Biochemist: A leucine sits in a loop of our target, a Streptomyces ester cyclase, between a phenylalanine and a glycine. An 83-residue minibinder is designed to cover it.

The target sequence is: MTDLDAVRRDRGTAEDTVRRFFTTLTAPGEPPPLNDLLDEDAHSHDPMNPQDTIGLDNIRAEHRMWHAAFDAAFAVEDLLAQGDRACARWTWRATHTGEFLGIAPTGRRVAMTGTTFFRLGADGKITELWWQHDQLGLMEQLGALDELEQ

The starting binder is: MSREEKILKLLKKYSPAVQLVFLRDALEIARKKANGDSDEEVDEEIERIAKSFAKFLGNFEDKKELLKLLVEEFYEELEKEKQ

Here is the predicted structure of the unmutated complex.
């Protein structure tokens, strides 16, 4: 196997894992079947959170909390992968169906864009991920700014 | 430390987007208080909303304290505007 073939295989493996990660987060059902994709001790960094989410079980719990408030799906718009790194540009589209940070369900259809950077371990599982997303745009679509104007 | 200084210290722990939602929720509670909700009704709503934040972000006591401080601040301002 040549060095080029190894690089191509590594890129394909990371890309496949990340695409399956977003498919899994979009799939109905509870809890999300993330066991094959995330390391048990994976670290998730989200600037909305005061502290990182550490561990597969805590990451699954965080997803359940988002899913309890929103009926949502991810669309991966672009994906770049090299070696043990990957970055996805995505759109998250949702209906606001449950209570979110004190905001009663509005039934509004909302969308939020973002990126997620991934690190994978030697076994091909995600060991660390960094979220960036348009939190302020989400709050605006939920009407939070309109209520402050009154 | 003044109430405003306490509010700023607690708010700084959160992203700007989360800060906006704290402000929005606290103002809604303060308006209910200004419209006649009892102290008990206000406290119950603060507790409910603090729990909603804590489900996502942890640390219920910090969120409860921040909401209490914000509600008091907004209520006082709403009462001034009536005069």
């Amino acid at each position: 196997m040549t060095d080029l073939d190894a690089v191509r295989r590594d890129r394909g493996t990371a890309e496949d894992t990340v695409r399956r990660f977003f498919t899994t987060l979009t799939a109905p059902g509870e809890p999300p079947p993330l066991n094959d994709l995330l390391d048990e001790d994976a670290h998730s960094h989200d600037p909305m959170n005061p502290q990182d989410t550490i561990g597969l079980d805590n990451i699954r719990a965080e997803h359940r909390m988002w899913h309890a408030a929103f009926d949502a799906a991810f669309a991966v718009e672009d994906l770049l992968a090299q070696g043990d790194r990957a970055c996805a540009r995505w759109t998250w589209r949702a209906t606001h169906t449950g209570e979110f940070l004190g905001i009663a369900p509005t039934g509004r259809r909302v969308a939020m864009t973002g990126t997620t950077f991934f690190r994978l371990g030697a076994d091909g599982k995600i060991t660390e991920l960094w979220w960036q997303h348009d939190q302020l745009g989400l709050m605006e679509q939920l009407g939070a700014l309109d209520e402050l104007e009154q | 430390m003044s109430r405003e200084e306490k509010i700023l210290k607690l708010l700084k722990k959160y992203s700007p987007a989360v800060q906006l939602v704290f402000l929005r929720d606290a103002l809604e509670i303060a308006r209910k208080k200004a419209n006649g909700d009892s102290d008990e009704e206000v406290d119950e709503e603060i507790e409910r909303i603090a729990k909603s934040f804590a489900k996502f972000l942890g640390n219920f006591e910090d969120k409860k304290e921040l909401l209490k401080l914000l509600v008091e601040e907004f209520y006082e301002e709403l009462e001034k505007e009536k005069q």

How do they meet?

Structural biologist: Binder helices 2 and 3 flank that leucine, the target's L101. Helix 2 also lies along target residues from Q135 to Q150, while helix 3 reaches the target's M48 to P50, M65 and W66. Every structure and outcome here is computed, with no experimental confirmation.

Biochemist: Is the binder's S52N variant predicted to be better, worse or tied?

Structural biologist: Worse, by far. S52 in helix 3 hydrogen-bonds to the target backbone at L101 and G102. Asparagine bonds to the target's E99 instead, and binder V21 loses touch with target L101 and I103. In these surroundings, the longer side chain seems to unsettle the fit against the loop.

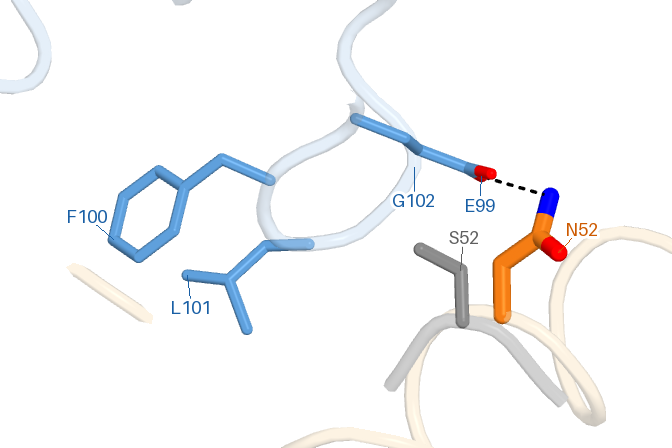
S52N is shown with the old side chain in gray, the new in orange, and target E99, F100, L101 and G102 in blue. Throughout, dashed lines are the polar contacts of just the one model drawn; the description keeps to bonds found in a majority of the models.

Biochemist: Pick the word for D62E's predicted binding: stronger or weaker?

Structural biologist: Stronger, so D62E is carried forward in the running best. Neither aspartate nor the longer glutamate at this helix 4 position keeps any contact with the target, so the contacts don't explain the gain.

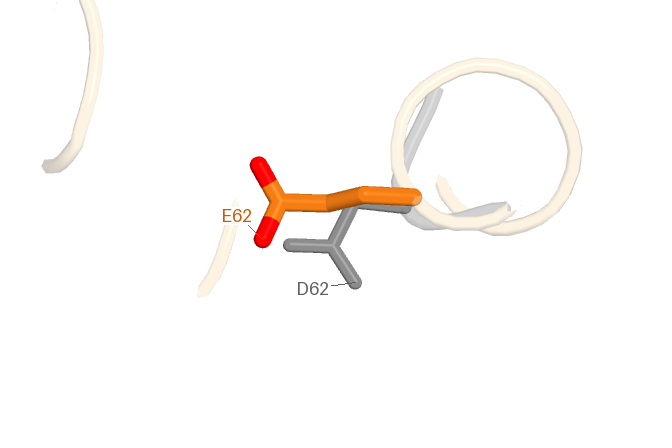
D62E is shown, with no target residue near enough to draw.

Biochemist: Is the variant with S15W, V21M, D25Y and L27V expected to bind more tightly than the running best?

Structural biologist: No, much less tightly. Loop position 15 trades its hydrogen bond to target Q135 for contact with P47. In helix 2, M21 reaches target A144 but leaves L101, and the shorter V27 lets go of target L148. Y25 gains hydrogen bonds to the target loop's backbone, apparently too little compensation.

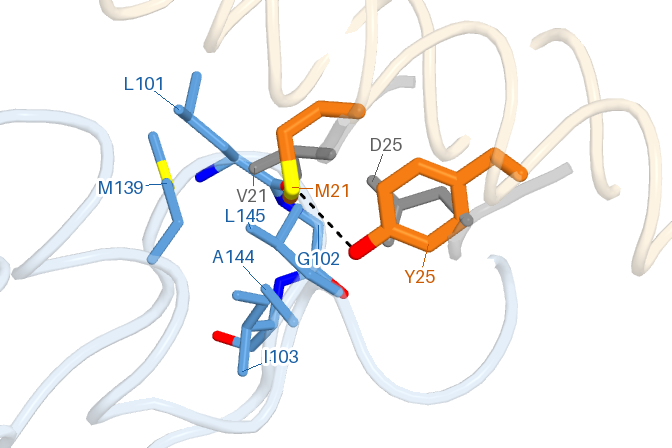
V21M and D25Y appear beside target L101, G102, I103, M139 and A144.

Biochemist: True or false: Y14F, S15Y, V18M and F53Y together are predicted to outperform the running best.

Structural biologist: False, they fall far short, with no reliable placement on the target. The original residues meet target P50, Q135, M48 and L101, respectively. Tyrosine at 15 may be too bulky to keep serine's hydrogen bond, but no substitution is isolated here.

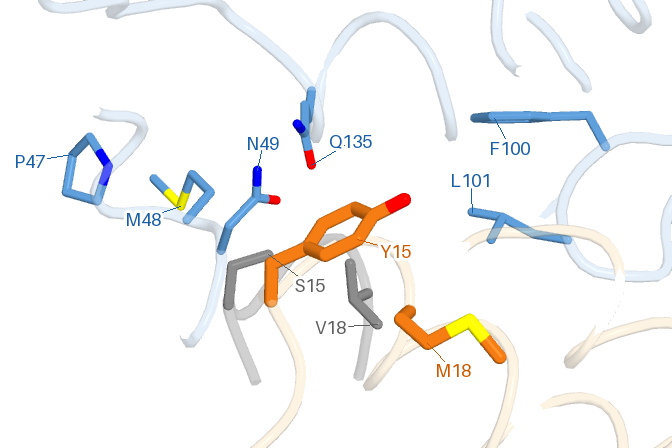
S15Y and V18M appear with target P47, M48, L101 and Q135.

Biochemist: Tag the prediction for K13H, L20D, R31Q and R48P: better, worse or tie?

Structural biologist: Much worse, and the binding mode is uncertain. In the running best, L20 nestles against target A144, L145 and L148, and R48 forms a salt bridge with target E99. Aspartate would put charge into a greasy patch, while proline would remove the bridge and could distort helix 3.

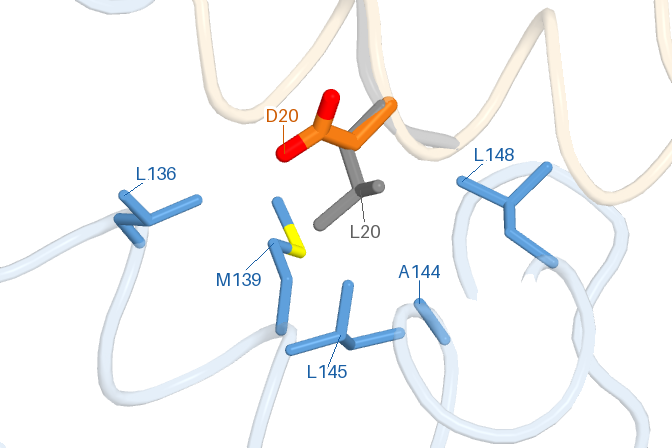
L20D, laid onto the earlier design's pose, faces target L136, M139, A144, L145 and L148.

Biochemist: With K13M, A17F, K55R and F56G, is modelled binding stronger or weaker?

Structural biologist: Far weaker, with no trustworthy complex. F56 in helix 3 normally rests among target M65, W66, F100 and L101, and glycine would leave that hydrophobic space empty. Phenylalanine at 17 may also crowd the target's Q135, L136 and M139.

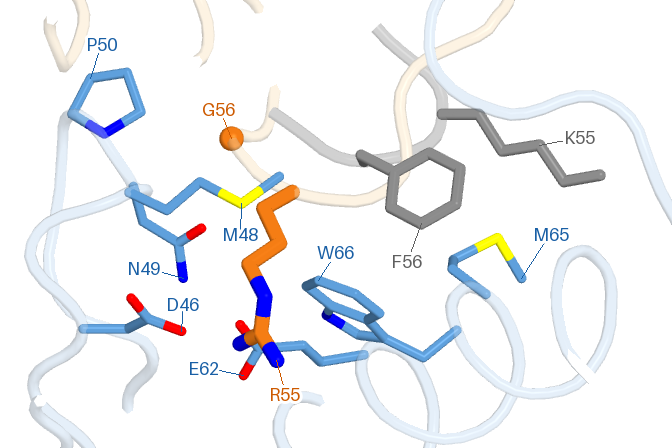
K55R and F56G, laid onto the earlier design's pose, appear near target M48, M65 and W66.

Biochemist: Do A17L, V21I, E28K and R31I give tighter predicted binding than the running best?

Structural biologist: No, far looser, and the binder finds no clear position. E28K would remove a like-charge pairing with target E147, but isoleucine cannot make R31's hydrogen bonds to the target backbone at E147 and Q150. Enlarging 17 and 21 may also push helix 2 away.

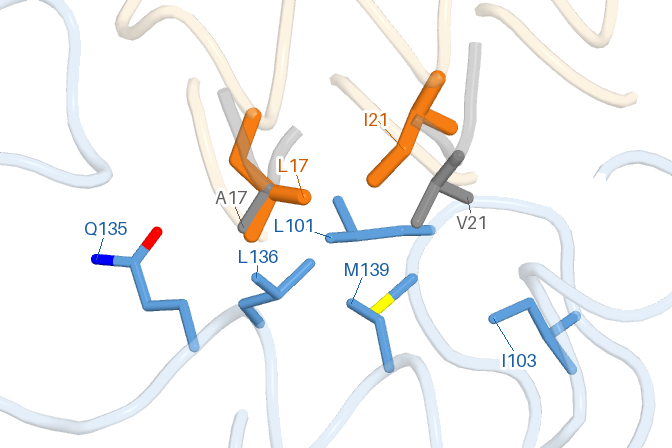
A17L and V21I face target L101, I103, Q135, L136 and M139.

Biochemist: True or false: S52N, now alongside D62E, is expected to beat the running best.

Structural biologist: False, it does far worse. N52 again exchanges the target's L101 and G102 backbone for E99, and binder V21 again loses target L101 and I103. The helix 4 substitution seems to leave this local problem untouched.

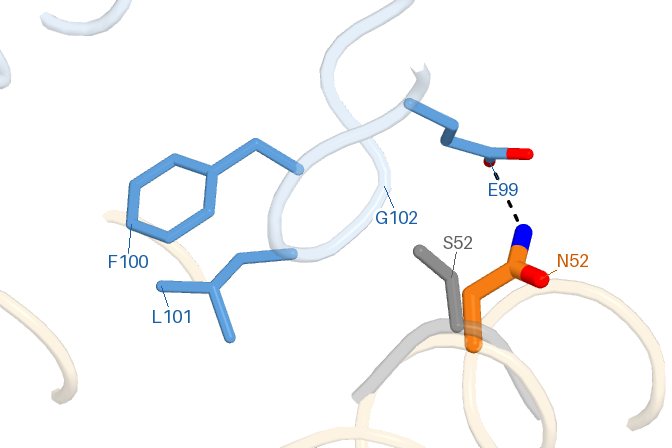
S52N sits beside target E99, F100, L101 and G102.

Biochemist: Better, worse or tie for F53I in the predictions?

Structural biologist: Worse. Isoleucine in helix 3 still touches target L101, but neighbouring S52 loses its contact and backbone hydrogen bond with that leucine, and binder V21 loses target I103. The ring may help hold the serine in place against the loop.

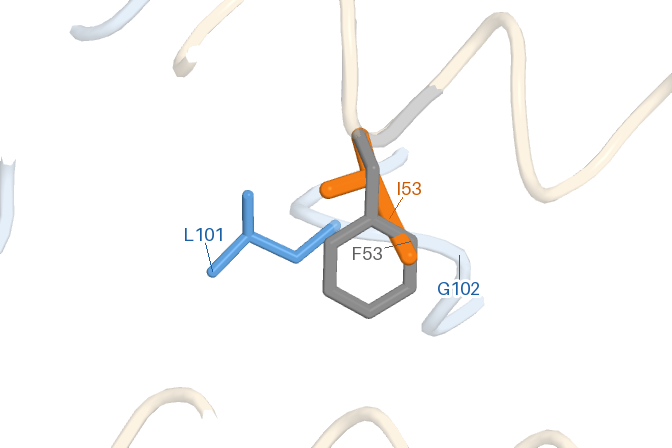
F53I is shown next to target L101 and G102.

Biochemist: Stronger or weaker predicted binding for R24L, D25L, R48H and L57D?

Structural biologist: Much weaker, without a dependable structure. R24 normally lies across target I103, A144, E147 and L148, and L57 against target M48, N49 and P50. Shortening the former, charging the latter and losing R48's salt bridge to target E99 could all contribute.

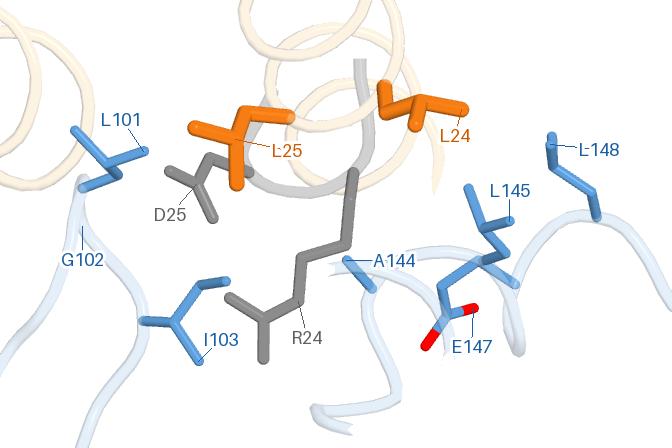
R24L and D25L appear with target G102, I103, A144, E147 and L148.

Biochemist: Does the variant with A17I, L23Y, D25L and R48N bind more tightly than the running best, as modelled?

Structural biologist: No, far less tightly in the prediction. I17 and Y23 keep their predecessors' partners, but L25 only grazes the target loop and N48 gives up the salt bridge to target E99. Binder V21 also loses target L101 and I103, suggesting a poorer hold on that loop.

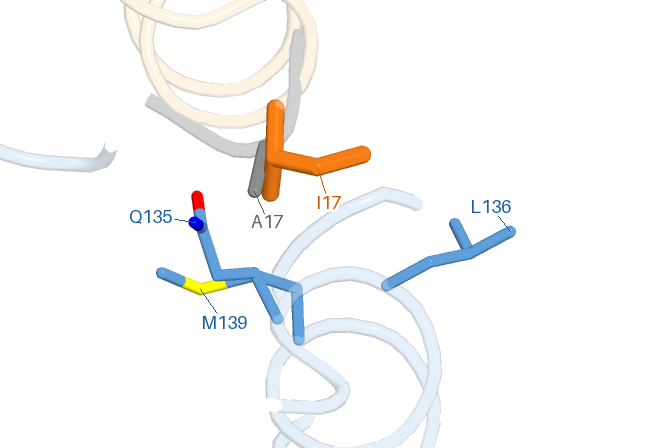
A17I faces target Q135, L136 and M139.

Biochemist: True or false: A17F, V21M, I49N and L57M are predicted to improve on the running best.

Structural biologist: False, they do much worse, and their contacts can't be trusted. The first two add bulk where helix 2 meets target M139, and I49N makes a side chain lying against target G102 polar. L57M is milder chemically, but its effect can't be separated.

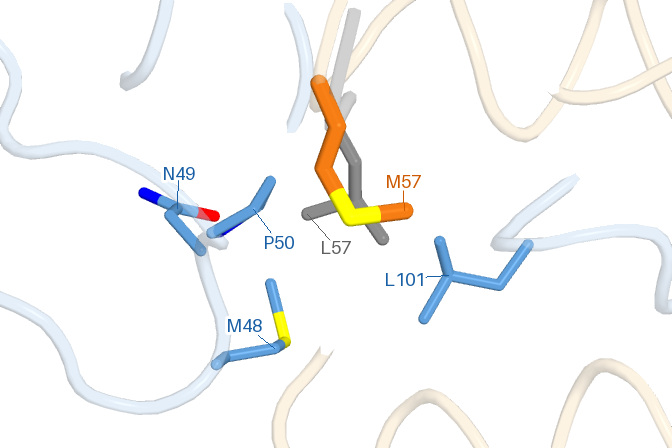
L57M is shown with target M48, N49, P50 and L101.

Biochemist: How would you tag the prediction for A17L alone: better, worse or tie?

Structural biologist: Far worse. This substitution is enough to leave the binder without a convincing placement. Alanine's methyl group fits against target Q135, L136 and M139, and I infer that helix 2 sits too close there to accept a large side chain without cost.

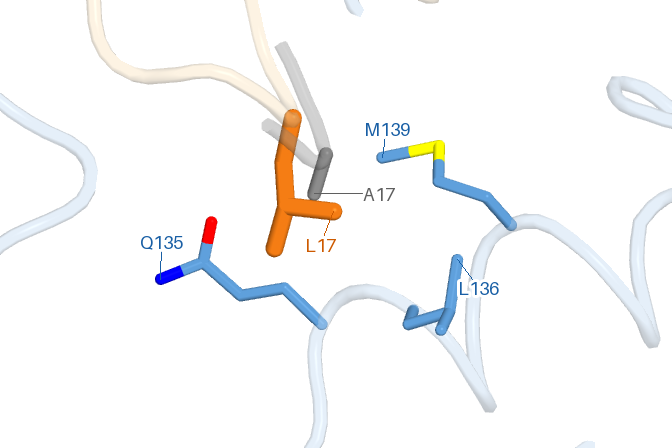
A17L appears against target Q135, L136 and M139.

Biochemist: Which word fits the expected binding with V18W, S52D, K55I and L57I: stronger or weaker?

Structural biologist: Weaker, by a wide margin, with no settled arrangement. Charged aspartate cannot donate a hydrogen bond to the target loop's backbone as serine can, and tryptophan may be too large where V18 meets target M48. Either could matter.

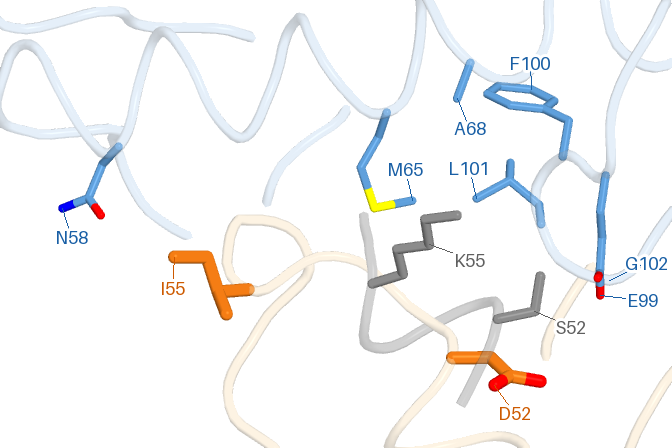
S52D and K55I appear near target M65, E99, F100, L101 and G102.

Biochemist: Are Y14Q, R24K, R48I and L57R predicted to tighten binding over the running best?

Structural biologist: No, to loosen it greatly, leaving the geometry unresolved. Y14 and L57 both lean on target P50, a nonpolar ring that probably suits glutamine and arginine less well. Isoleucine at 48 also cannot pair with the charge of target E99.

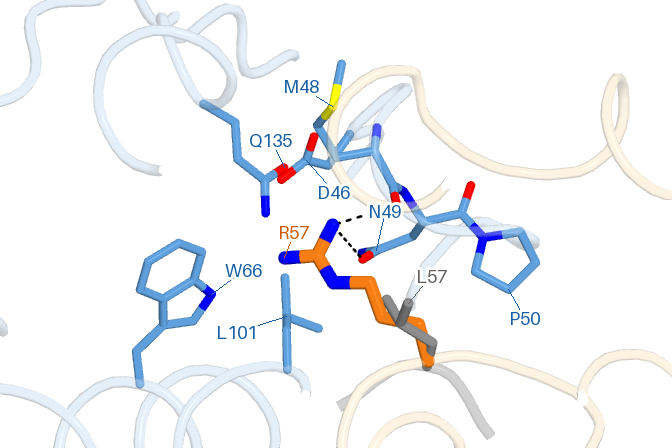
L57R is shown among target M48, N49, P50, W66 and L101.

Biochemist: True or false: A17I, L20W, R24V and E28H would outperform the running best in the predictions.

Structural biologist: False, they underperform heavily. W20 keeps target L148 but loses A144 and L145, while V24 loses target I103 and A144. Binder S15's hydrogen bond to target Q135 goes too. Helix 2 seems less well seated, despite a salt bridge gained between its R31 and target E147.

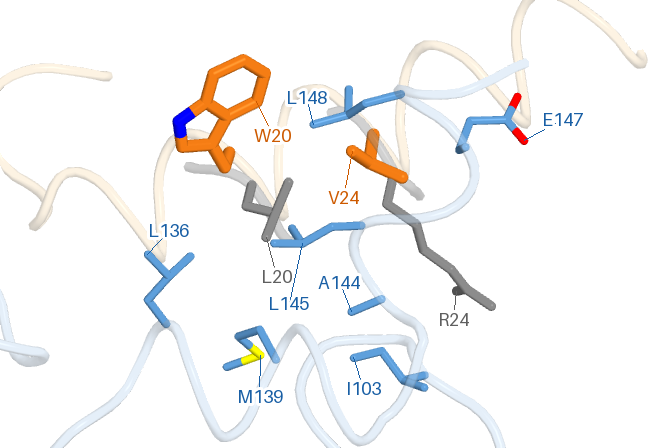
R24V and L20W face target I103, A144, L145, E147 and L148.

Biochemist: Is L23I computed to be better, worse or a tie?

Structural biologist: About a tie, so the running best keeps L23. That leucine in helix 2 rests on target L148, whereas isoleucine only brushes it, and binder R24 loses its contact with L148 as well. These particular contacts appear to matter little.

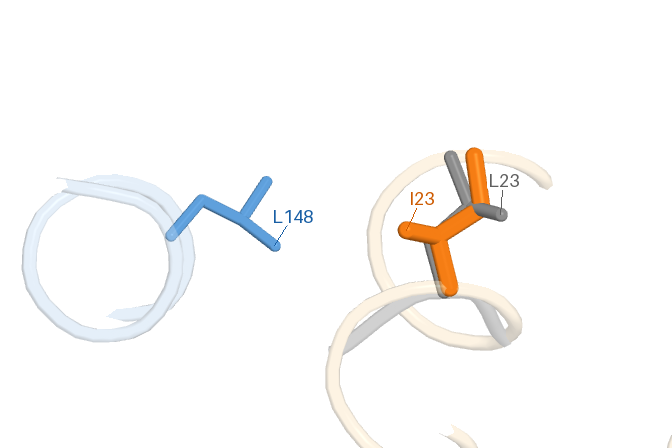
L23I sits beside target L148.

Biochemist: For D25N, S52N, F53I and K55S, is predicted binding stronger or weaker?

Structural biologist: Stronger, and this becomes the running best. N25 adds a hydrogen bond to the backbone of target L101. N52 now keeps serine's bonds to the target backbone at L101 and G102 while touching E99. I53 and S55 retain target L101 and M65, respectively, and binder L57 gains target L101, though binder V21 loses target I103.

S52N and F53I each hurt separately, so their effects depend on their neighbours. Perhaps the combination lets asparagine settle against the loop, but no single substitution can take the credit.

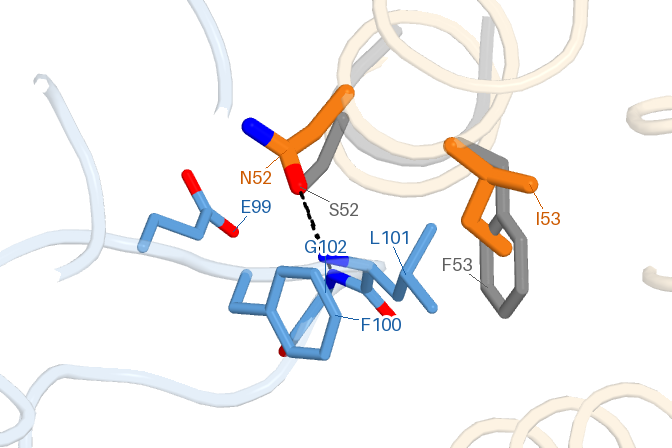
S52N and F53I appear with target E99, F100, L101 and G102.

Biochemist: Which design is best overall?

Structural biologist: The one carrying D25N, S52N, F53I, K55S and D62E. It is predicted to bind far better than the start, with a confidently modelled interface.

Its sequence is: MSREEKILKLLKKYSPAVQLVFLRNALEIARKKANGDSDEEVDEEIERIAKNIASFLGNFEEKKELLKLLVEEFYEELEKEKQ

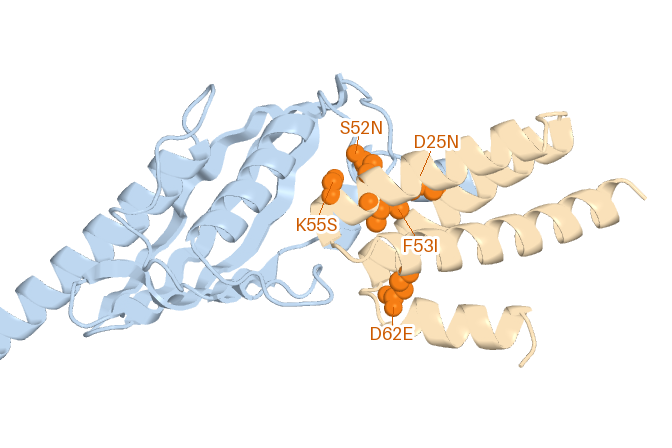
The final complex shows the target in pale blue, the binder in pale orange, and side chains that differ from the start as orange spheres.

Biochemist: What does this target want from a binder?

Structural biologist: The predictions favor surrounding the target's L101 with hydrophobic side chains, here binder V21, I53, F56 and L57, while neutral polar residues at 25 and 52 hydrogen-bond to that loop's backbone. Those positions are best chosen together, since asparagine at 52 is favored only alongside N25, I53 and S55.

Along helix 2, they favor a small alanine at 17, leucine at 20 for the target's A144, L145 and L148, and arginines at 24 and 31 near target E147. Binder S15 and R48 supply polar links to target Q135 and E99.

They argue most directly against bulk at 17. Charge at 20 or 57, loss of the ring at 56 and removal of the arginines also look unfavorable, though that evidence comes only from variants with several substitutions.